The target was an ASCH domain-containing protein from Limimonas halophila, with the sequence: MKQALFLQIVMAPGNVRAILAGAKTQTRRLAWRPDGRPTRWRQLHDRVRAGEAVTLWVREAHAFDADGTPIYRATTARTDVRRWRSPIHMPWRACRLTLTLTDTRLAPVTAISEADARAEGAPPSADGTHRAGFREMWESLHGRGAWDADPEVVALSFTAHRWDEQNA

The starting design was an 80-residue minibinder: FNLSDYLKESDPNDPSKREISLDEKDDGESYVSRLKKILSALKENGIDFVRLRVRFSDGGEGIYNISIETLEDLLDDYPQ

The predicted pose of the binder on its target:
Amino acid sequence: MKQALFLQIVMAPGNVRAILAGAKTQTRRLAWRPDGRPTRWRQLHDRVRAGEAVTLWVREAHAFDADGTPIYRATTARTDVRRWRSPIHMPWRACRLTLTLTDTRLAPVTAISEADARAEGAPPSADGTHRAGFREMWESLHGRGAWDADPEVVALSFTAHRWDEQNA
Amino acid sequence: FNLSDYLKESDPNDPSKREISLDEKDDGESYVSRLKKILSALKENGIDFVRLRVRFSDGGEGIYNISIETLEDLLDDYPQ
Repeated sequence: MKQALFLQIVMAPGNVRAILAGAKTQTRRLAWRPDGRPTRWRQLHDRVRAGEAVTLWVREAHAFDADGTPIYRATTARTDVRRWRSPIHMPWRACRLTLTLTDTRLAPVTAISEADARAEGAPPSADGTHRAGFREMWESLHGRGAWDADPEVVALSFTAHRWDEQNA
Repeated sequence: FNLSDYLKESDPNDPSKREISLDEKDDGESYVSRLKKILSALKENGIDFVRLRVRFSDGGEGIYNISIETLEDLLDDYPQ
């Protein structure tokens, strides 16, 4: 029996919304830094292959109201939040979303299938394919040319657990 | 970019005495971009652990004792 890991993941508001809606069950992260060193995701892949159980708590863009209650950029109806705090500074006590990893795979980003692109939760592009929609999302996050560079990624497959409904 | 604008070292032989003060303000440079520059400068100077004192634009403040490895991991995710 392998030791369980409790780690963190940064997630943009659109991807948080897709997870909460049940549309996103995979996320792809770069395996390598620009300087050639492995990312923590590349290292985590080896640990998952060795049988380690992993839970990721989601850091997302947030704010706090006057009472100290979290406001989440992804889902708030409020229009009066002027500044959002970075996910980097999100305290654990404000976390509402955890992911239990079910699998990890190494692959070039362009190897994503249409089925996996649906699992990424990106809407289809104008041509109707989710793979093209995922390409658009990838380049919006990583910059123009990031798809054609075809970097190696770790595809994280997960189930999501939302805590703020249960704690209400 | 000049690290001395951000870094306070009261004892250069004690990593816990290294403090970076940051304002999360709207000054034309993104906060994440400033953190990435600070991370690069810390790595160049062989610093592996800092205390971050962050003043948020809503008036709040946070203190974070963090390794640069952890900070790098979080910043690697950030376009996500």

The site was rich in arginine. The binder's acidic second helix lay against target Arg29, Arg33, Arg37 and Arg40, while its nonpolar side chains gathered around target Ile88. The binder's strands met the target loop running from Arg83 to His89, and its C-terminus reached target Ala12, Leu141 and His142. All structures and outcomes described here were computed, and none was measured in an experiment.

## Candidate 1: V32D

The replacement V32D, in the binder's first helix, made predicted binding much weaker than that of the starting design. Val32 had no stable contact with the target, and the aspartate variant could not be placed with confidence, so the contacts offered no explanation. A charge at a formerly nonpolar position may have disturbed the binder's own fold.

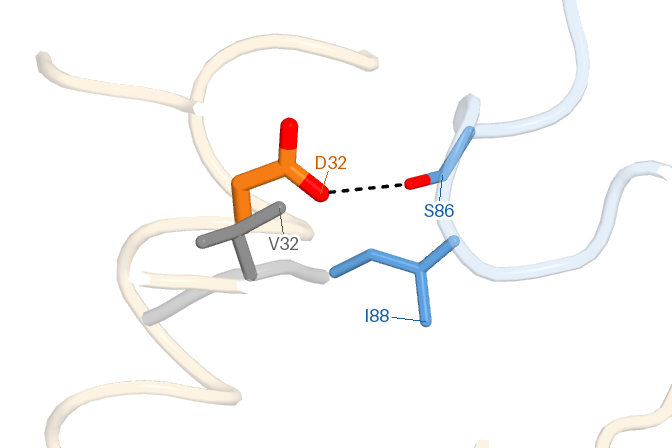
V32D is shown with the old side chain in gray, the new one in orange, and target Ser86 and Ile88 in blue. These views use one predicted model apiece and draw its polar contacts as dashes; a bond that most other predictions lack is treated as absent in the text.

## Candidate 2: V54N/F56D

V54N/F56D, in the third strand, came out far behind the starting design in the prediction. Binder Val54 and Phe56 had both rested against target His89, and Phe56 also against target Arg85. No reliable complex emerged for the variant. The polar replacements probably removed a nonpolar surface that supported this target loop, although their separate effects were unresolved.

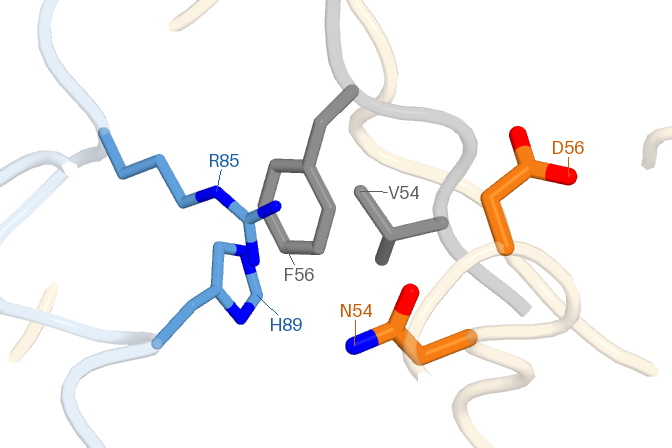
V54N/F56D is overlaid on the earlier design's pose, with target Arg85 and His89.

## Candidate 3: Y64V/L74M

Y64V/L74M was predicted to be strongly deleterious. Tyr64, in the binder's fourth strand, had lain against target His89, while Leu74, in its second helix, had fitted among target Gln8, Arg59 and Ile88. The variant's placement was too uncertain to assign new contacts. Either the loss of the aromatic ring or the exchange of branched leucine for flexible methionine could have loosened the fit.

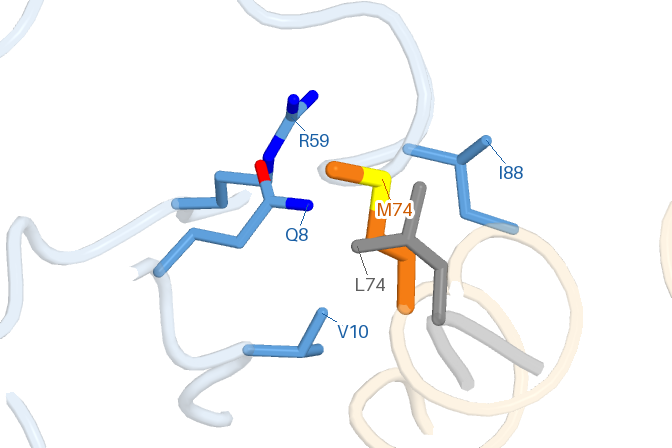
L74M is superimposed on the earlier design's pose, beside target Gln8, Val10, Arg59 and Ile88.

## Candidate 4: E24V/F56V

With E24V/F56V, the model judged the binder less likely to bind than the starting design. Glu24, in the binder's second strand, had leaned on target Arg85 and hydrogen-bonded to the backbone of target Ser86, whereas Val24 made no lasting contact. Binder Val56 still touched target Arg85 but no longer reached His89. Binder Asp26 exchanged its salt bridge to target Arg83 for hydrogen bonds to Ser86, and the backbone of binder Asp27 bonded to that arginine. These gains apparently did not make up for the shorter side chains.

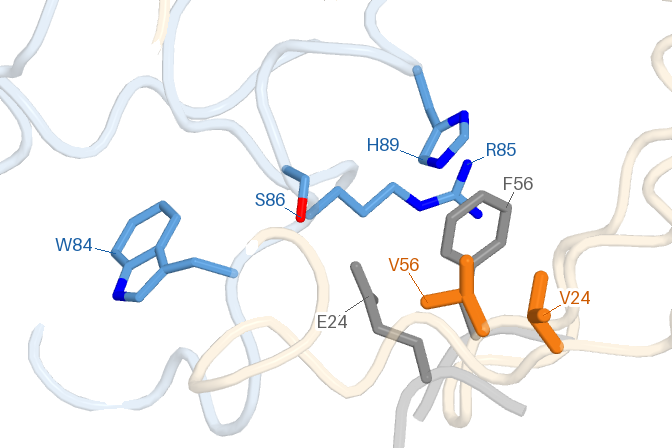
E24V/F56V appears with target Trp84, Arg85, Ser86 and His89.

## Candidate 5: G60T

Predicted binding was far weaker after G60T, and the starting design remained the running best. Gly60, in the binder's fourth strand, had only grazed target Arg85, and no dependable arrangement was found with threonine. Glycine tolerates tight spaces and backbone angles that a β-branched residue cannot, so crowding or local strain was a plausible cause.

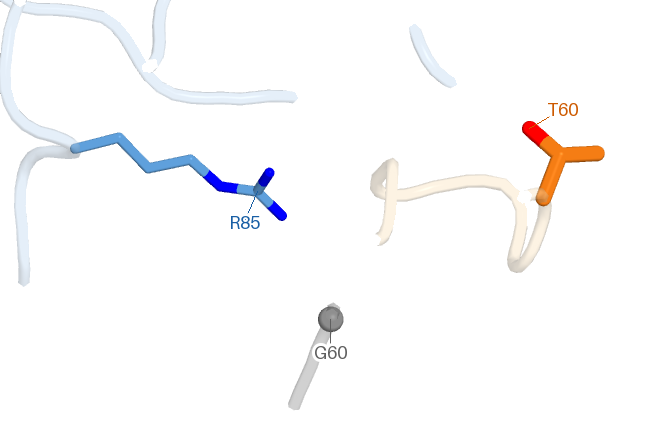
G60T is laid onto the earlier design's pose, next to target Arg85.

## Candidate 6: P79N

P79N, in the C-terminal loop, came out ahead in the prediction and became the running best. Binder Pro79 had sat against target Leu141, whereas Asn79 only brushed Leu141 and Ala12. Elsewhere, binder Tyr64 gained a hydrogen bond to the backbone of target His89, and binder Asp77 lost its bond to the backbone of target Val10. The asparagine's own contacts did not explain the gain. Removing proline's backbone constraint may have let the interface settle differently.

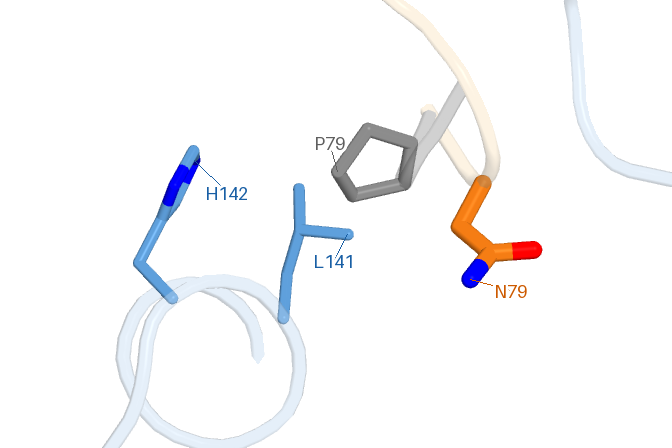
P79N is shown with target Leu141 and His142.

## Candidate 7: S57T/Y78F

Added to the P79N design, S57T/Y78F was predicted to be deleterious. In a binder loop, Thr57 touched target Arg83 as serine had, and in the second helix, Phe78 kept tyrosine's contact with target Ile88. These unchanged contacts left the decline unexplained, and it could not be assigned to either the added methyl group or the missing hydroxyl.

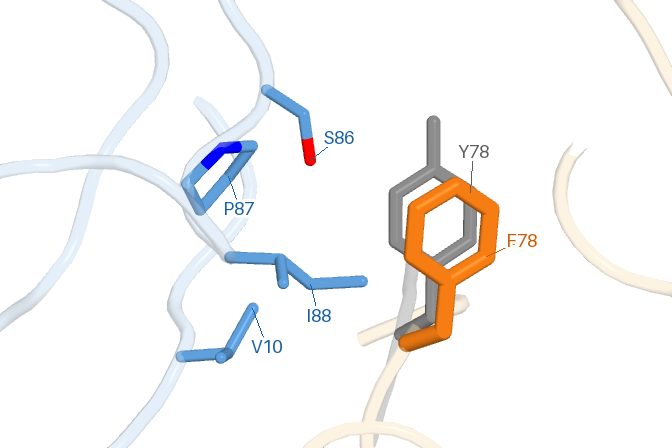
Y78F is drawn with target Val10, Ser86, Pro87 and Ile88.

## Candidate 8: E72D

E72D, in the second helix, fell far behind the running best in the prediction. Binder Glu72 had lain along target Arg33 and formed salt bridges with both Arg33 and Arg37. Asp72 retained only the bridge to Arg33. Binder Asp76 also lost its packing against that arginine, while binder Asp26 gained contact with target Arg83. Since the charge was conserved, reach seemed to matter: glutamate's extra methylene probably allowed it to engage both arginines.

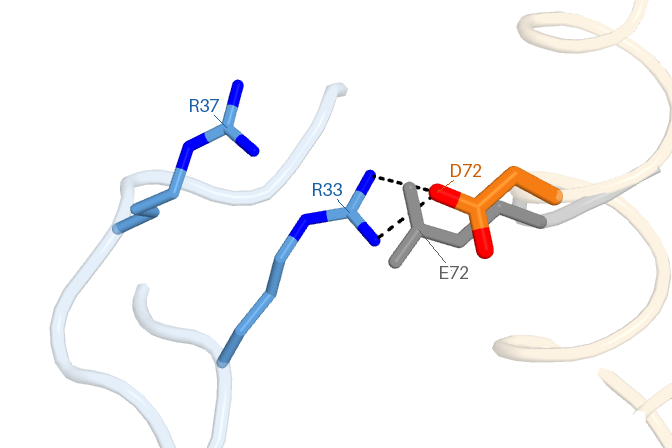
E72D appears beside target Arg33 and Arg37.

## Candidate 9: V54F

By the model, V54F made the binder much less likely to bind. Phenylalanine touched target His89 from the third strand, as valine had, and binder Tyr31 gained contact with target Ser86. However, binder Glu24 and Tyr64 lost their hydrogen bonds to the target backbone at Ser86 and His89, respectively. The larger ring may have wedged the target loop away from these partners.

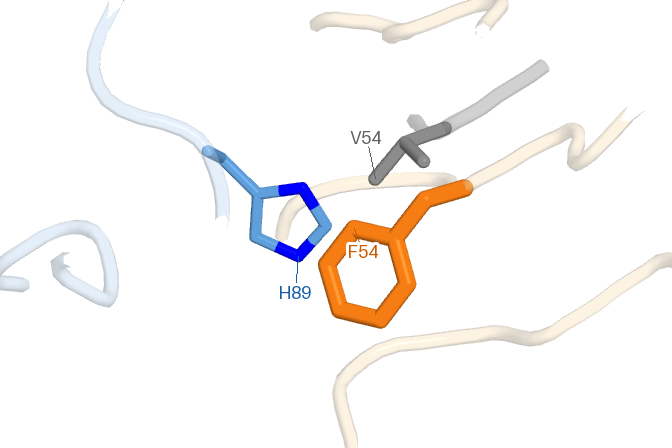
V54F is shown with target His89.

## Candidate 10: E72R/D76L

The second-helix pair E72R/D76L greatly weakened predicted binding. Where binder Glu72 had formed salt bridges with target Arg33 and Arg37, Arg72 placed a positive charge beside them. Binder Leu76 kept contact with target Arg33 but could not preserve aspartate's salt bridge. A new bridge from binder Glu69 to the same arginine was evidently insufficient. Although the replacements were not separated, the result was consistent with a need for acidic partners at this basic patch.

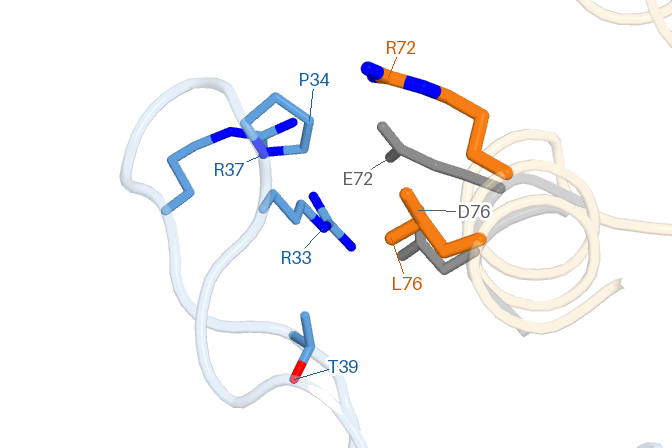
E72R/D76L is drawn with target Arg33, Pro34, Arg37 and Thr39.

## Candidate 11: E24W/D73V

The prediction placed E24W/D73V far behind the running best. On the binder's second strand, Trp24 lay against target Ser86 and His89, giving up glutamate's contact with Arg85 and its hydrogen bond to the Ser86 backbone. On the second helix, Val73 still touched target Arg40 but lacked aspartate's salt bridge to Arg33. Binder Asp77 also lost its bridge to target Arg40, and binder Asp76 its packing against target Arg33. Nonpolar contact appeared to be a poor substitute for these largely polar interactions, though either replacement could have dominated.

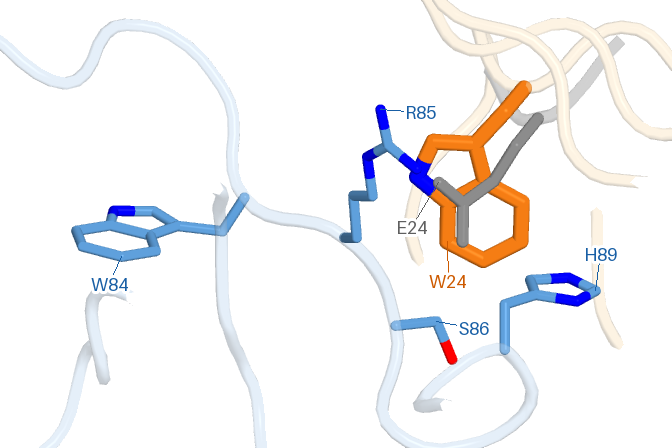
E24W appears with target Trp84, Arg85, Ser86 and His89.

## Candidate 12: Y78Q/N79V

Y78Q/N79V gave weaker predicted binding, leaving the P79N design as the running best. Binder Tyr78 had rested on target Ile88, whereas Gln78 only skimmed Val10, Ser86, Pro87 and Ile88. Binder Val79 met target Leu141 more closely than asparagine had, but binder Val54 lost contact with target His89. Poorer nonpolar packing at position 78 was one possible cause, which could not be separated from the change beside it.

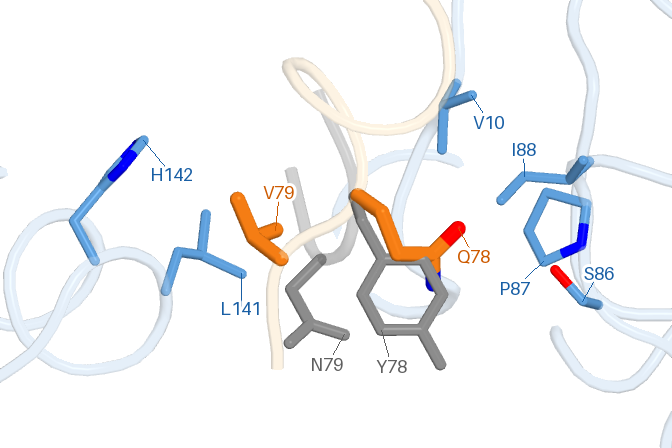
Y78Q/N79V is shown with target Val10, Ser86, Pro87, Ile88, Leu141 and His142.

## Candidate 13: E24Q/Y78M

E24Q/Y78M was predicted to be beneficial, and both replacements joined P79N in the running best. Binder Gln24 preserved glutamate's contacts with target Arg85 and Ser86, including the hydrogen bond to the Ser86 backbone, and added a bond to the backbone of Trp84. An amide can donate as well as accept hydrogen bonds, which may suit this exposed backbone. Binder Met78 lay against target Pro87 and Ile88, where tyrosine in the preceding running best had met only Ile88.

Elsewhere, the backbone of binder Lys25 bonded to target Arg83, binder Asp27 formed a salt bridge with target Arg73, and binder Asp77 recovered its bond to the target Val10 backbone. Binder Asp76 lost its packing against target Arg33. Neither replacement alone could be credited with the improvement.

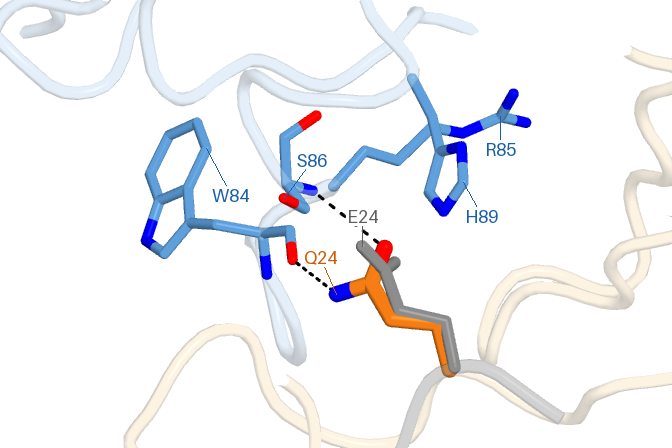
E24Q is drawn with target Trp84, Arg85, Ser86 and His89.

## Candidate 14: Q24N

Q24N came out behind the new running best in the prediction and was not retained. Binder Asn24 kept the hydrogen bond to the target Ser86 backbone but lost the bond to Trp84 and the packing against Arg85 and Ser86. Binder Tyr31 gained contact with target Ser86. With the amide unchanged, the result suggested that glutamine's length helped it span this stretch of the loop.

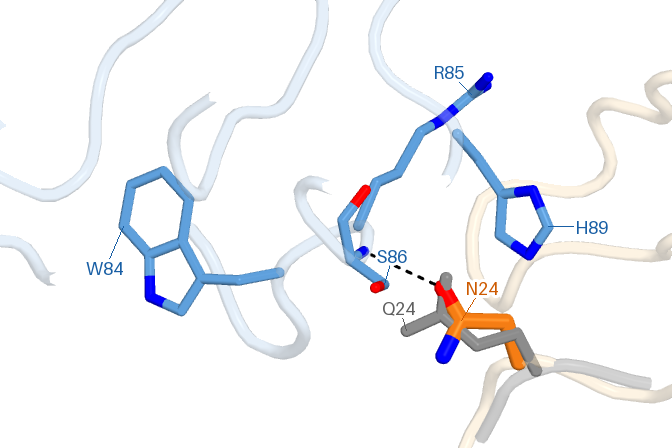
Q24N appears beside target Trp84, Arg85, Ser86 and His89.

## Candidate 15: M78F/N79A

M78F/N79A left the binder far less likely to bind than the running best, according to the model. Binder Phe78 retained methionine's contacts with target Pro87 and Ile88 and also reached Val10. Binder Asn79 had lightly touched target Leu141, whereas the backbone of Ala79 hydrogen-bonded to target His142. These added contacts did not account for the decline. Both candidates containing Phe78 fell behind, hinting at a poor fit for that ring, but each carried another replacement.

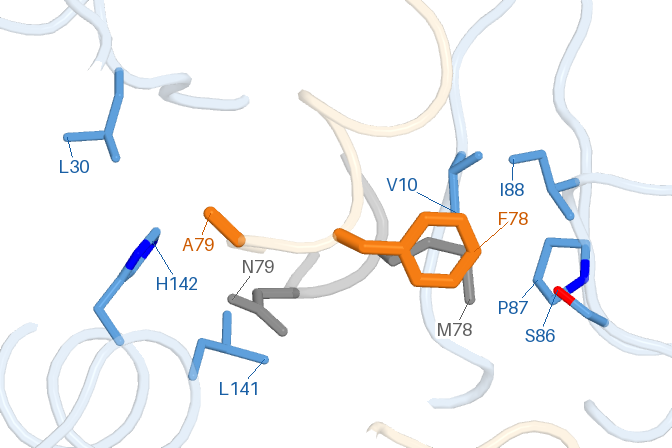
M78F/N79A is shown with target Val10, Leu30, Ser86, Pro87, Ile88, Leu141 and His142.

## The final design and the preferences of the site

The overall best was candidate 13, which carried E24Q/Y78M/P79N, had a confidently modelled interface and came out far ahead of the starting design in the prediction.

Its sequence was: FNLSDYLKESDPNDPSKREISLDQKDDGESYVSRLKKILSALKENGIDFVRLRVRFSDGGEGIYNISIETLEDLLDDMNQ

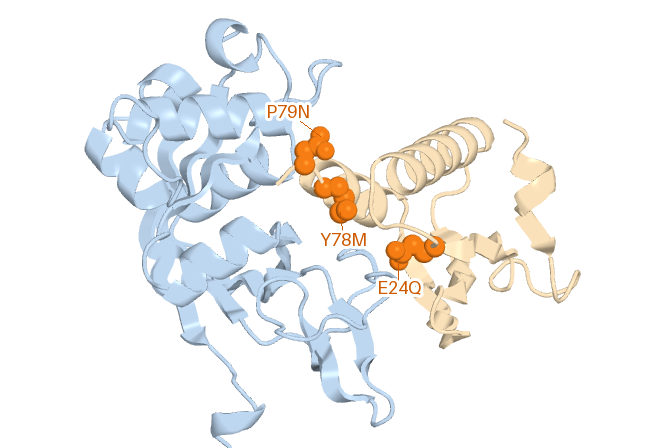
The final complex is shown with the target in pale blue, the binder in pale orange and the E24Q/Y78M/P79N side chains as orange spheres.

The predictions favored an acidic helix face opposite the target's arginines. Binder Glu72, Asp73 and Asp76 converged on target Arg33, with Glu72 also reaching target Arg37, while binder Asp77 paired with target Arg29 and Arg40. The evidence was clearest at position 72, where even aspartate was a poor substitute. On the same helix, nonpolar Leu74, Leu75 and Met78 covered target Ile88. Asparagine was preferred to proline at binder position 79, and binder Gln80, which was never varied, bonded to target Ala12 and His142.

Along the target loop from Arg83 to His89, the predictions favored a long, polar side chain at binder position 24 that could bond to the backbone, with glutamine ahead of asparagine. Target His89 was best accommodated by the binder's compact Val54 among aromatic Tyr31, Phe56 and Tyr64. Single replacements argued against a bulky ring at binder position 54, aspartate at 32 and threonine in place of Gly60. Paired replacements argued, less directly, against removing or reversing the helix's negative charges, stripping the aromatic rings at 56 and 64, making position 24 nonpolar, and placing phenylalanine or glutamine at 78.